The target is ChrR, an anti-sigma factor from Pseudomonadota, possibly represented here by a single domain: MSEMFEVADNVDVLKLPVAESLILKSREMPWQHSDAPGFWVKPLVEDECQGIRTWLMKVDAGAFSEMHGHRQYEQIYVLEGSFYDQDNVYGPGDFIVRAPGALHTAGSEEGALVLLFYSSKANAG

The starting design is a 65-residue minibinder: QVAGLGEGSPLPVDEYIAQARRLLRRLRRTLASGDLSRRERRMYRRFYRSAQRMLRALLRARAAQ

Predicted structure:
């Protein structure tokens, strides 16, 4: 088992399978720096045609991301630590859903690990 | 960073502006409540400033349309 071999050279992110199942061992992937200082990501699934992104995100203690919104729905499941926005502090097991365009800050005092799902609107009227 | 303005934006700029203004009003009320610890007050001020920066960016984007 190699610790950084392919991930260090390339991101081994999955596309959505047409049939059968795929596996990605995220613990073997390196963290990638995001645009926001102290926010690190592991892209697990990215399928632009289907409008789907699934990321693991680690937030360093003390990290803060300025007010922003996303083009897609954002779903957040807290795995470890604590994660806050301007309205709440979230702990392990908490789940957040944000509409496209919903403005929010993001950060953590103690550090956090979260699972993120981004999806586009389907044929909504 | 402005939240997805332009092509494919999920909201019109005026709806983003309304959202930002509502956030600023809520944060101002929270800051005025008097029940905040020093740490909490510092955090809500940070949220408030971030919302102000977003509102200014949204107003600039609207003016450029």
């Amino acid at each position: 088992m190699s610790e950084m071999f392919e991930v260090a050279d390339n991101v081994d992110v999955l596309k959505l399978p047409v049939a059968e199942s795929l596996i990605l061992k995220s613990r073997e992937m390196p963290w990638q720096h995001s645009d926001a200082p102290g926010f690190w990501v592991k892209p697990l699934v990215e399928d632009e045609c289907q409008g789907i992104r699934t990321w693991l995100m680690k937030v360093d203690a003390g990290a803060f991301s300025e007010m922003h919104g996303h083009r897609q729905y954002e779903q957040i499941y807290v795995l470890e630590g604590s994660f806050y926005d301007q309205d709440n502090v979230y702990g392990p097991g908490d789940f957040i859903v944000r509409a496209p365009g919903a403005l929010h800050t993001a950060g953590s005092e103690e550090g956090a690990l979260v699972l993120l799902f981004y999806s586009s609107k389907a044929n909504a009227g | 960073q402005v939240a997805g303005l332009g092509e494919g934006s999920p909201l019109p700029v005026d709806e983003y502006i309304a959202q930002a203004r509502r956030l600023l009003r809520r944060l101002r009320r929270t800051l005025a409540s008097g029940d905040l610890s020093r740490r909490e007050r510092r955090m809500y001020r940070r949220f408030y400033r971030s919302a102000q920066r977003m509102l200014r960016a949204l107003l600039r984007a609207r003016a450029a349309q």

The site is built mostly from target loops. It includes the stretch from Gly62 to Arg71, the segment from Tyr84 to Val89, the run from Pro100 to Thr105, and the acidic Glu109. The binder meets it with an N-terminal loop and two helices. All structures and effects described here come from computational prediction, and real binding may differ.

## Position 46

The first mutant changes arginine 46 to glutamate in the binder's second helix, where the arginine rests on the target's Phe64. When this change is introduced, the complex is predicted to be weaker. Glutamate still touches Phe64, so the likely cost is its negative charge, brought to a site already rich in acidic residues.

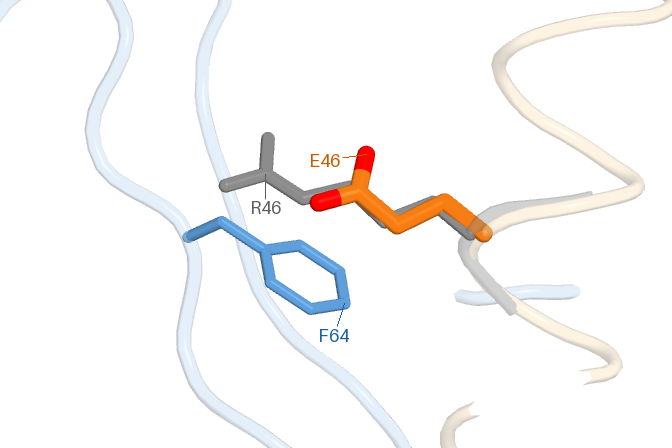
Arginine 46 to glutamate beside the target's Phe64, with the old side chain in gray, the new in orange and target residues in blue. In every panel, a dashed line is a polar contact in that particular model; the description keeps to bonds found in a majority of the models.

## Position 47

Phenylalanine 47 to asparagine replaces a second-helix ring that lies against the target's Phe64, Tyr84, Asp85, Gln86 and Thr105. The mutant shows a predicted gain in affinity and becomes the current lead. Asparagine hydrogen-bonds to the Asp85 backbone and to Thr105, while still touching Gln86. Nearby, the binder's Arg42 gains a salt bridge to Glu109 and its Met43 reaches Val89. A small amide probably satisfies polar groups that the ring could only cover.

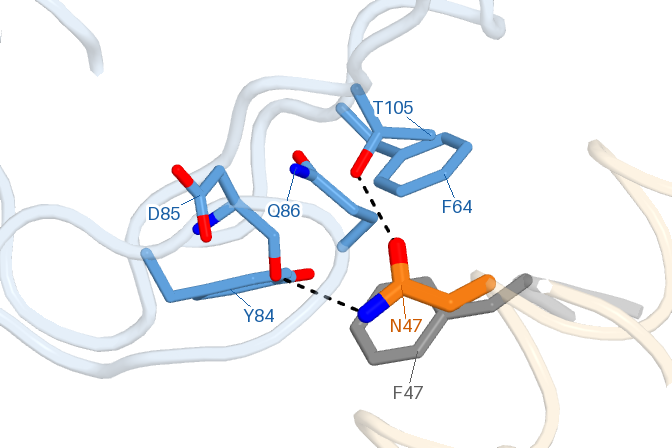
Phenylalanine 47 to asparagine among the target's Phe64, Tyr84, Asp85, Gln86 and Thr105.

## Position 23

Leucine 23 to methionine alters a first-helix residue that sits against the target's Met67 and Gln86. The computed effect on binding is neutral, and the lead stands. Methionine also reaches Leu103, but the cost of ordering a flexible chain may offset that contact.

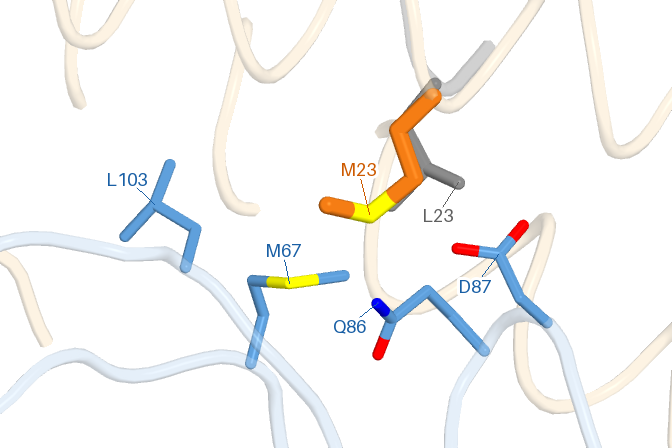
Leucine 23 to methionine near the target's Met67, Gln86, Asp87 and Leu103.

## Position 46 revisited

Next comes arginine 46 to leucine. In the current lead, this arginine touches the target's Phe64 and hydrogen-bonds to Tyr84 and the Gly62 backbone. The change is modelled as neutral for binding and is not kept. Leucine retains only the Phe64 contact. Together with the glutamate result, this suggests that an uncharged cover for the ring suffices, whereas an acid is unwelcome.

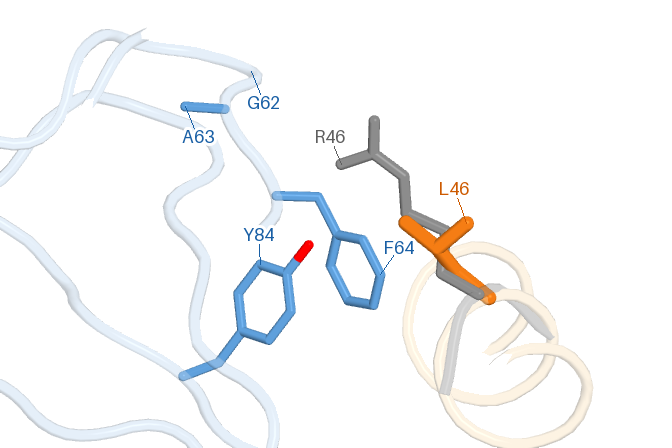
Arginine 46 to leucine with the target's Gly62, Ala63, Phe64 and Tyr84.

## Positions 27 and 53

This mutant combines leucine 27 to isoleucine with arginine 53 to isoleucine. Leu27, in the first helix, grazes the target's Gln86, while Arg53, in the second, forms a salt bridge with Glu66. Introduced into this binder, the pair is expected to make little difference, so the lead stays. Both isoleucines only brush those partners. The salt bridge appears dispensable, perhaps because water competes for its charges.

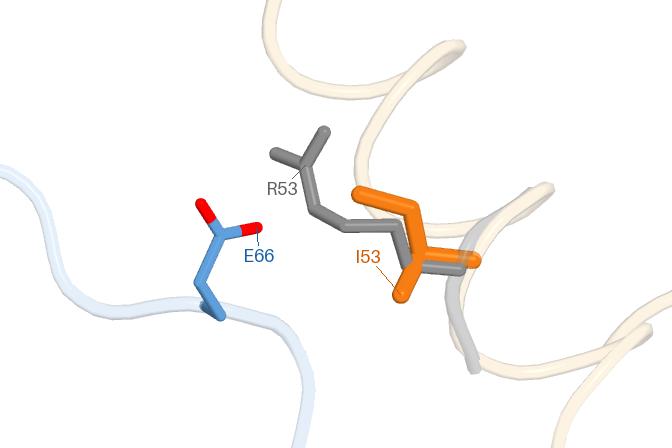
Arginine 53 to isoleucine opposite the target's Glu66.

## Positions 11 and 19

Leucine 11 to isoleucine is paired with glutamine 19 to glutamate. The loop residue Leu11 lies on the target's Gly101, and Gln19, in the first helix, hydrogen-bonds to the backbone at Gly101 and Leu103. The changes render the binder less potent in the prediction and are dropped. Ile11 makes only glancing contact, Glu19 keeps the bond to Leu103 but not to Gly101, and the binder's Pro10 leaves Pro100. A carboxylate cannot donate a hydrogen bond as an amide does, though either change could be responsible.

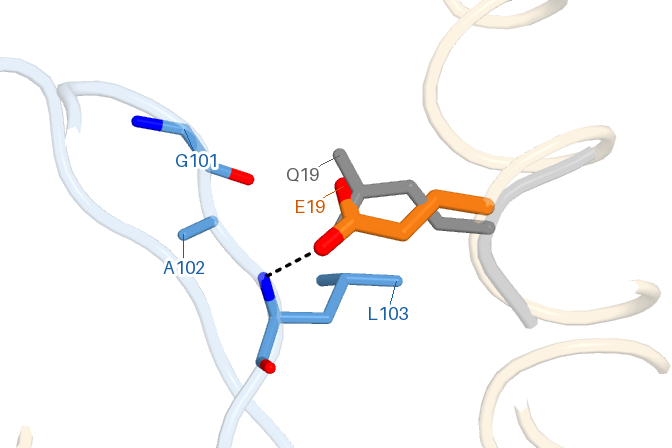
Glutamine 19 to glutamate beside the target's Gly101, Ala102 and Leu103.

## Position 50

Serine 50 to asparagine enlarges a second-helix residue that touches the target's Phe64 and hydrogen-bonds to Glu66 and the Met67 backbone. With asparagine in place, the modelled complex is weaker, and serine stays. The bond to Met67 survives but that to Glu66 does not, and a new contact between the binder's Gln1 and His68 fails to compensate. The short hydroxyl seems better spaced to serve both partners.

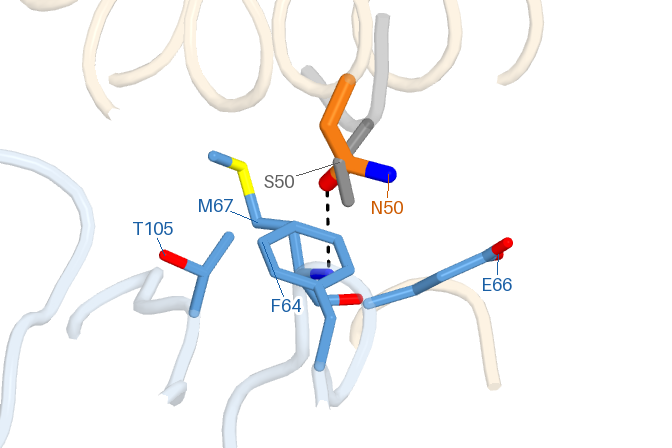
Serine 50 to asparagine among the target's Phe64, Glu66, Met67 and Thr105.

## Position 3

Alanine 3 to valine affects the binder's loop, where alanine skims the target's Gly69 and Leu103. Predicted affinity is on a par with the lead, which is retained. Valine merely brushes His68 and Gly69, so its added bulk probably buries little surface.

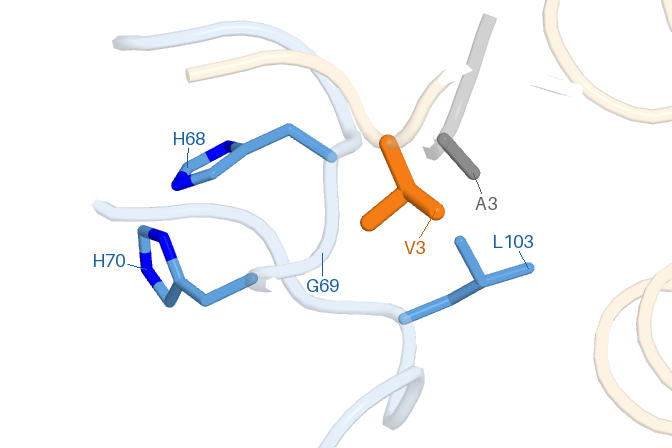
Alanine 3 to valine near the target's His68, Gly69, His70 and Leu103.

## Position 54

Methionine 54 to phenylalanine alters a second-helix residue nestled against the target's Met67 and Leu103. The computed effect is unfavorable for binding, and methionine stays. The ring touches the same residues, but the binder shifts, bringing its Pro10 onto His70 and its Asn47 into a hydrogen bond with the Gln86 backbone. A rigid ring may not fit where a pliable chain does.

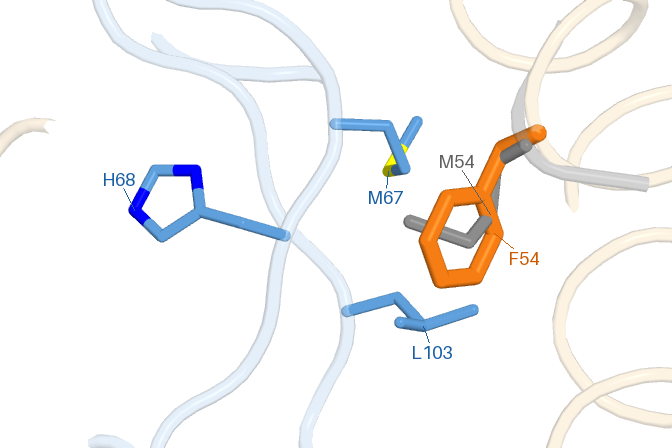
Methionine 54 to phenylalanine with the target's Met67, His68 and Leu103.

## Position 26

Arginine 26 to phenylalanine replaces the first helix's salt-bridge partner for the target's Asp87. The change is predicted to hurt binding and is discarded. The ring lies against Asp87, presumably shielding the carboxylate from water without offering a countercharge.

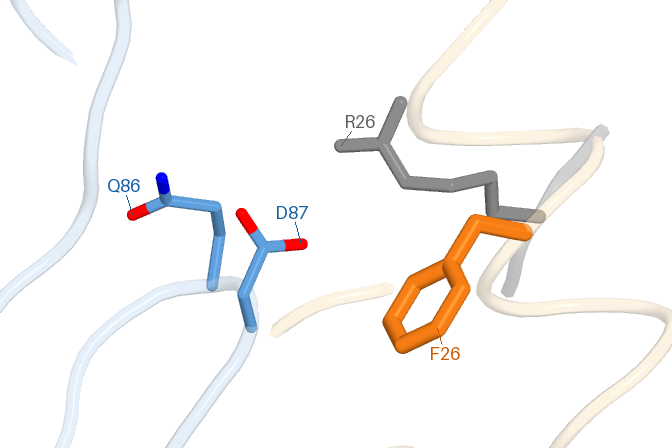
Arginine 26 to phenylalanine beside the target's Gln86 and Asp87.

## Position 44

Tyrosine 44 to glutamate alters a second-helix residue in faint contact with the target's Asp87. In this binder it is modelled as a neutral change, leaving the lead in place. Glutamate grazes Gln86. The binder's Arg26 and Met43 gain contacts while its Pro10, Leu11 and Gln19 lose some, and these effects may cancel.

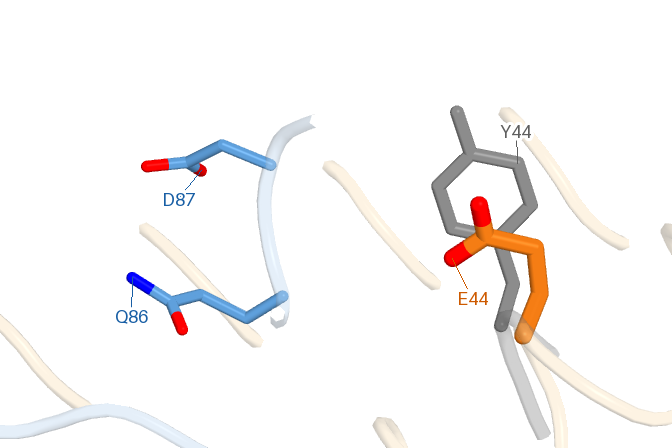
Tyrosine 44 to glutamate near the target's Gln86 and Asp87.

## Positions 9 and 44

Serine 9 to alanine accompanies tyrosine 44 to lysine. The loop serine skims the target's Arg71, as the tyrosine does Asp87. Together the changes render the binder more potent in the prediction, and this mutant becomes the current lead. Ala9 has no lasting target contact, while Lys44 hydrogen-bonds to the Asp87 backbone. The binder's Gly4 gains a main-chain hydrogen bond with Gly69, and its Met43 touches Glu109. Lysine plausibly suits this acidic region, but alanine may help the loop settle, so neither earns sole credit.

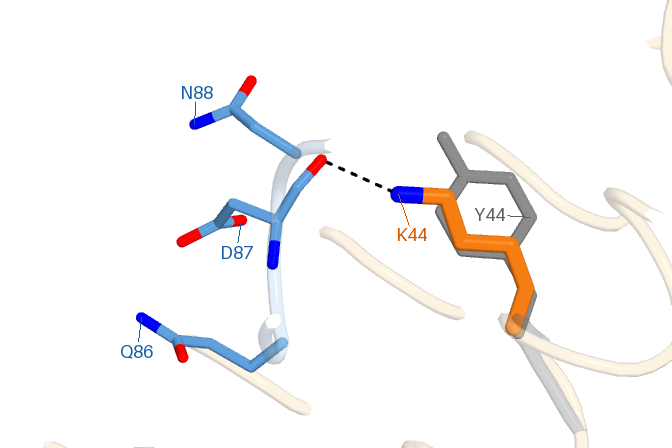
Tyrosine 44 to lysine with the target's Gln86, Asp87 and Asn88.

## Positions 16 and 39

Tyrosine 16 to lysine is combined with arginine 39 to proline. Tyr16, in the first helix, covers the target's Gly101 and Leu103, and Arg39, in the second, touches Glu109. When both are introduced, the predicted complex is far weaker, and the lead stands. The new residues hardly reach the target, the binder moves, and the hydrogen bonds from its Gly4 to Gly69 and its Gln19 to Gly101 disappear. Loss of the aromatic cover, proline's constraint on the backbone, or both could be to blame.

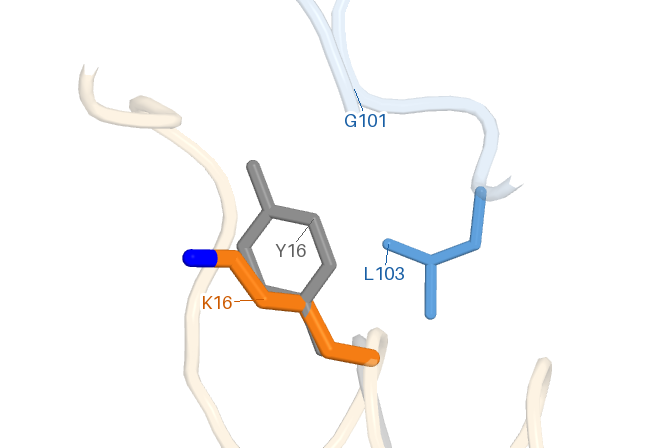
Tyrosine 16 to lysine beside the target's Gly101 and Leu103.

## Position 42

Arginine 42 to tryptophan replaces a second-helix residue salt-bridged to the target's Glu109. The mutant roughly matches the lead in predicted affinity and is not adopted. Tryptophan finds no stable partner, and the binder's Arg46 trades its bond to Gly62 for one to Tyr84. The salt bridge may matter little because Arg39 is also near Glu109.

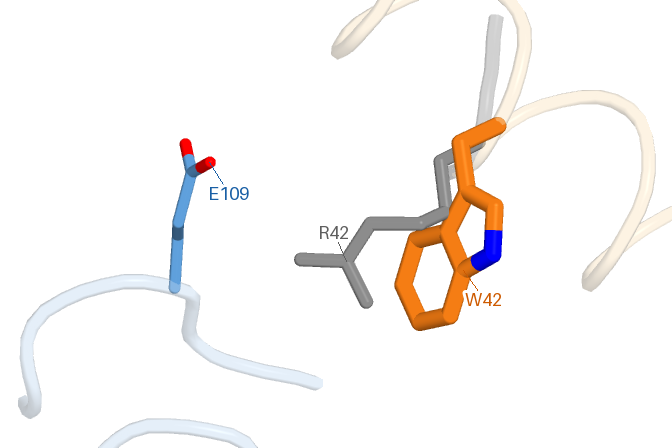
Arginine 42 to tryptophan opposite the target's Glu109.

## Position 11

Leucine 11 to phenylalanine enlarges the loop residue resting on the target's Gly101. The modelled effect on binding is unfavorable, so leucine stays. The ring still touches Gly101, and the binder's Leu5 gains contact with Gly69. These contacts do not explain the loss.

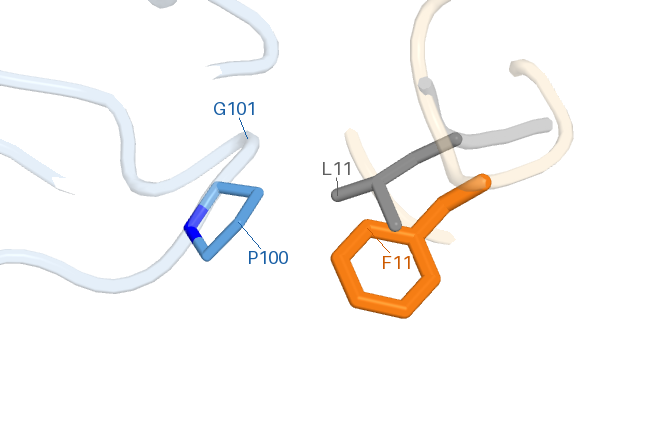
Leucine 11 to phenylalanine near the target's Pro100 and Gly101.

## Position 23 revisited

Leucine 23 to isoleucine reshapes the side chain lying against the target's Met67 and Gln86. The change is expected to help binding and is carried into the current lead. Isoleucine adds contact with Leu103, and the binder's Lys44 gains a hydrogen bond to the Gln86 backbone. Methionine reached Leu103 without benefit, so the advantage probably lies in isoleucine's compact, less flexible shape.

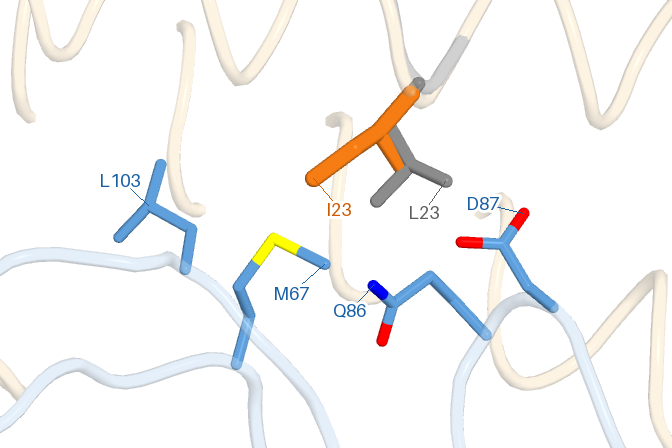
Leucine 23 to isoleucine among the target's Met67, Gln86, Asp87 and Leu103.

## Positions 19 and 58

Glutamine 19 to arginine is paired with leucine 58 to alanine. Gln19 hydrogen-bonds to the target backbone at Gly101 and Leu103, and Leu58, in the second helix, grazes Leu103. Introduced into this binder, the pair is a large predicted setback and is dropped. Arg19 keeps the bond to Gly101 but loses that to Leu103, and Ala58 falls out of contact. The binder shifts, its Val2 meeting the target's Trp55 and its Gly4 losing the bond to Gly69. Arginine cannot accept a hydrogen bond as glutamine can, although the smaller residue at 58 may also contribute.

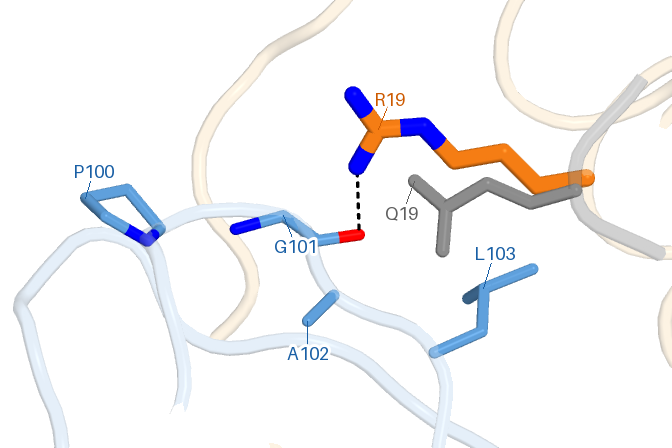
Glutamine 19 to arginine with the target's Pro100, Gly101, Ala102 and Leu103.

## What the target wants

The best design carries serine 9 to alanine, leucine 23 to isoleucine, tyrosine 44 to lysine and phenylalanine 47 to asparagine. It is predicted to bind far better than the starting design, with a confidently modelled interface: QVAGLGEGAPLPVDEYIAQARRILRRLRRTLASGDLSRRERRMKRRNYRSAQRMLRALLRARAAQ

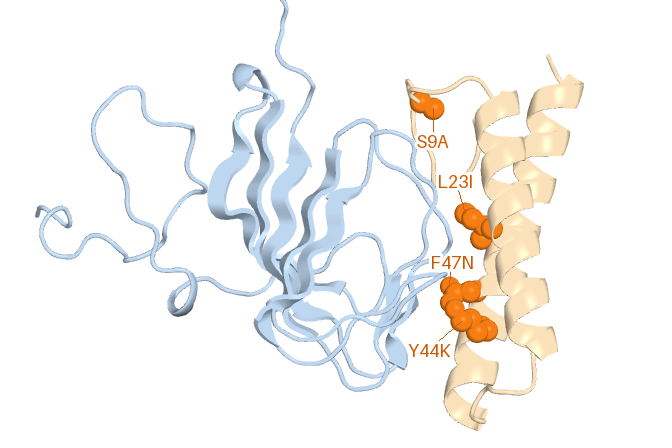
The whole final complex, with the target pale blue, the binder pale orange and the side chains that differ from the start as orange spheres.

The predictions favor a closely fitted nonpolar center, with the binder's Ile23 and Met54 against the target's Met67 and Leu103. Around it they favor small polar side chains: Asn47 for the Asp85 backbone and Thr105, and Ser50 for Glu66 and the Met67 backbone. Near the target's Asp87 they favor Arg26 and possibly Lys44, whereas the salt bridges from binder positions 42 and 53 appear optional. Along the target's Gly101 loop they favor keeping Leu11, Tyr16 and Gln19, although the last two are tested only in paired changes.

The predictions argue against an acid at binder position 46, phenylalanine at 11, 26, 47 or 54, and lengthening serine 50 to asparagine. Throughout, matching the shape and hydrogen-bonding groups of this site is expected to matter more than adding bulk.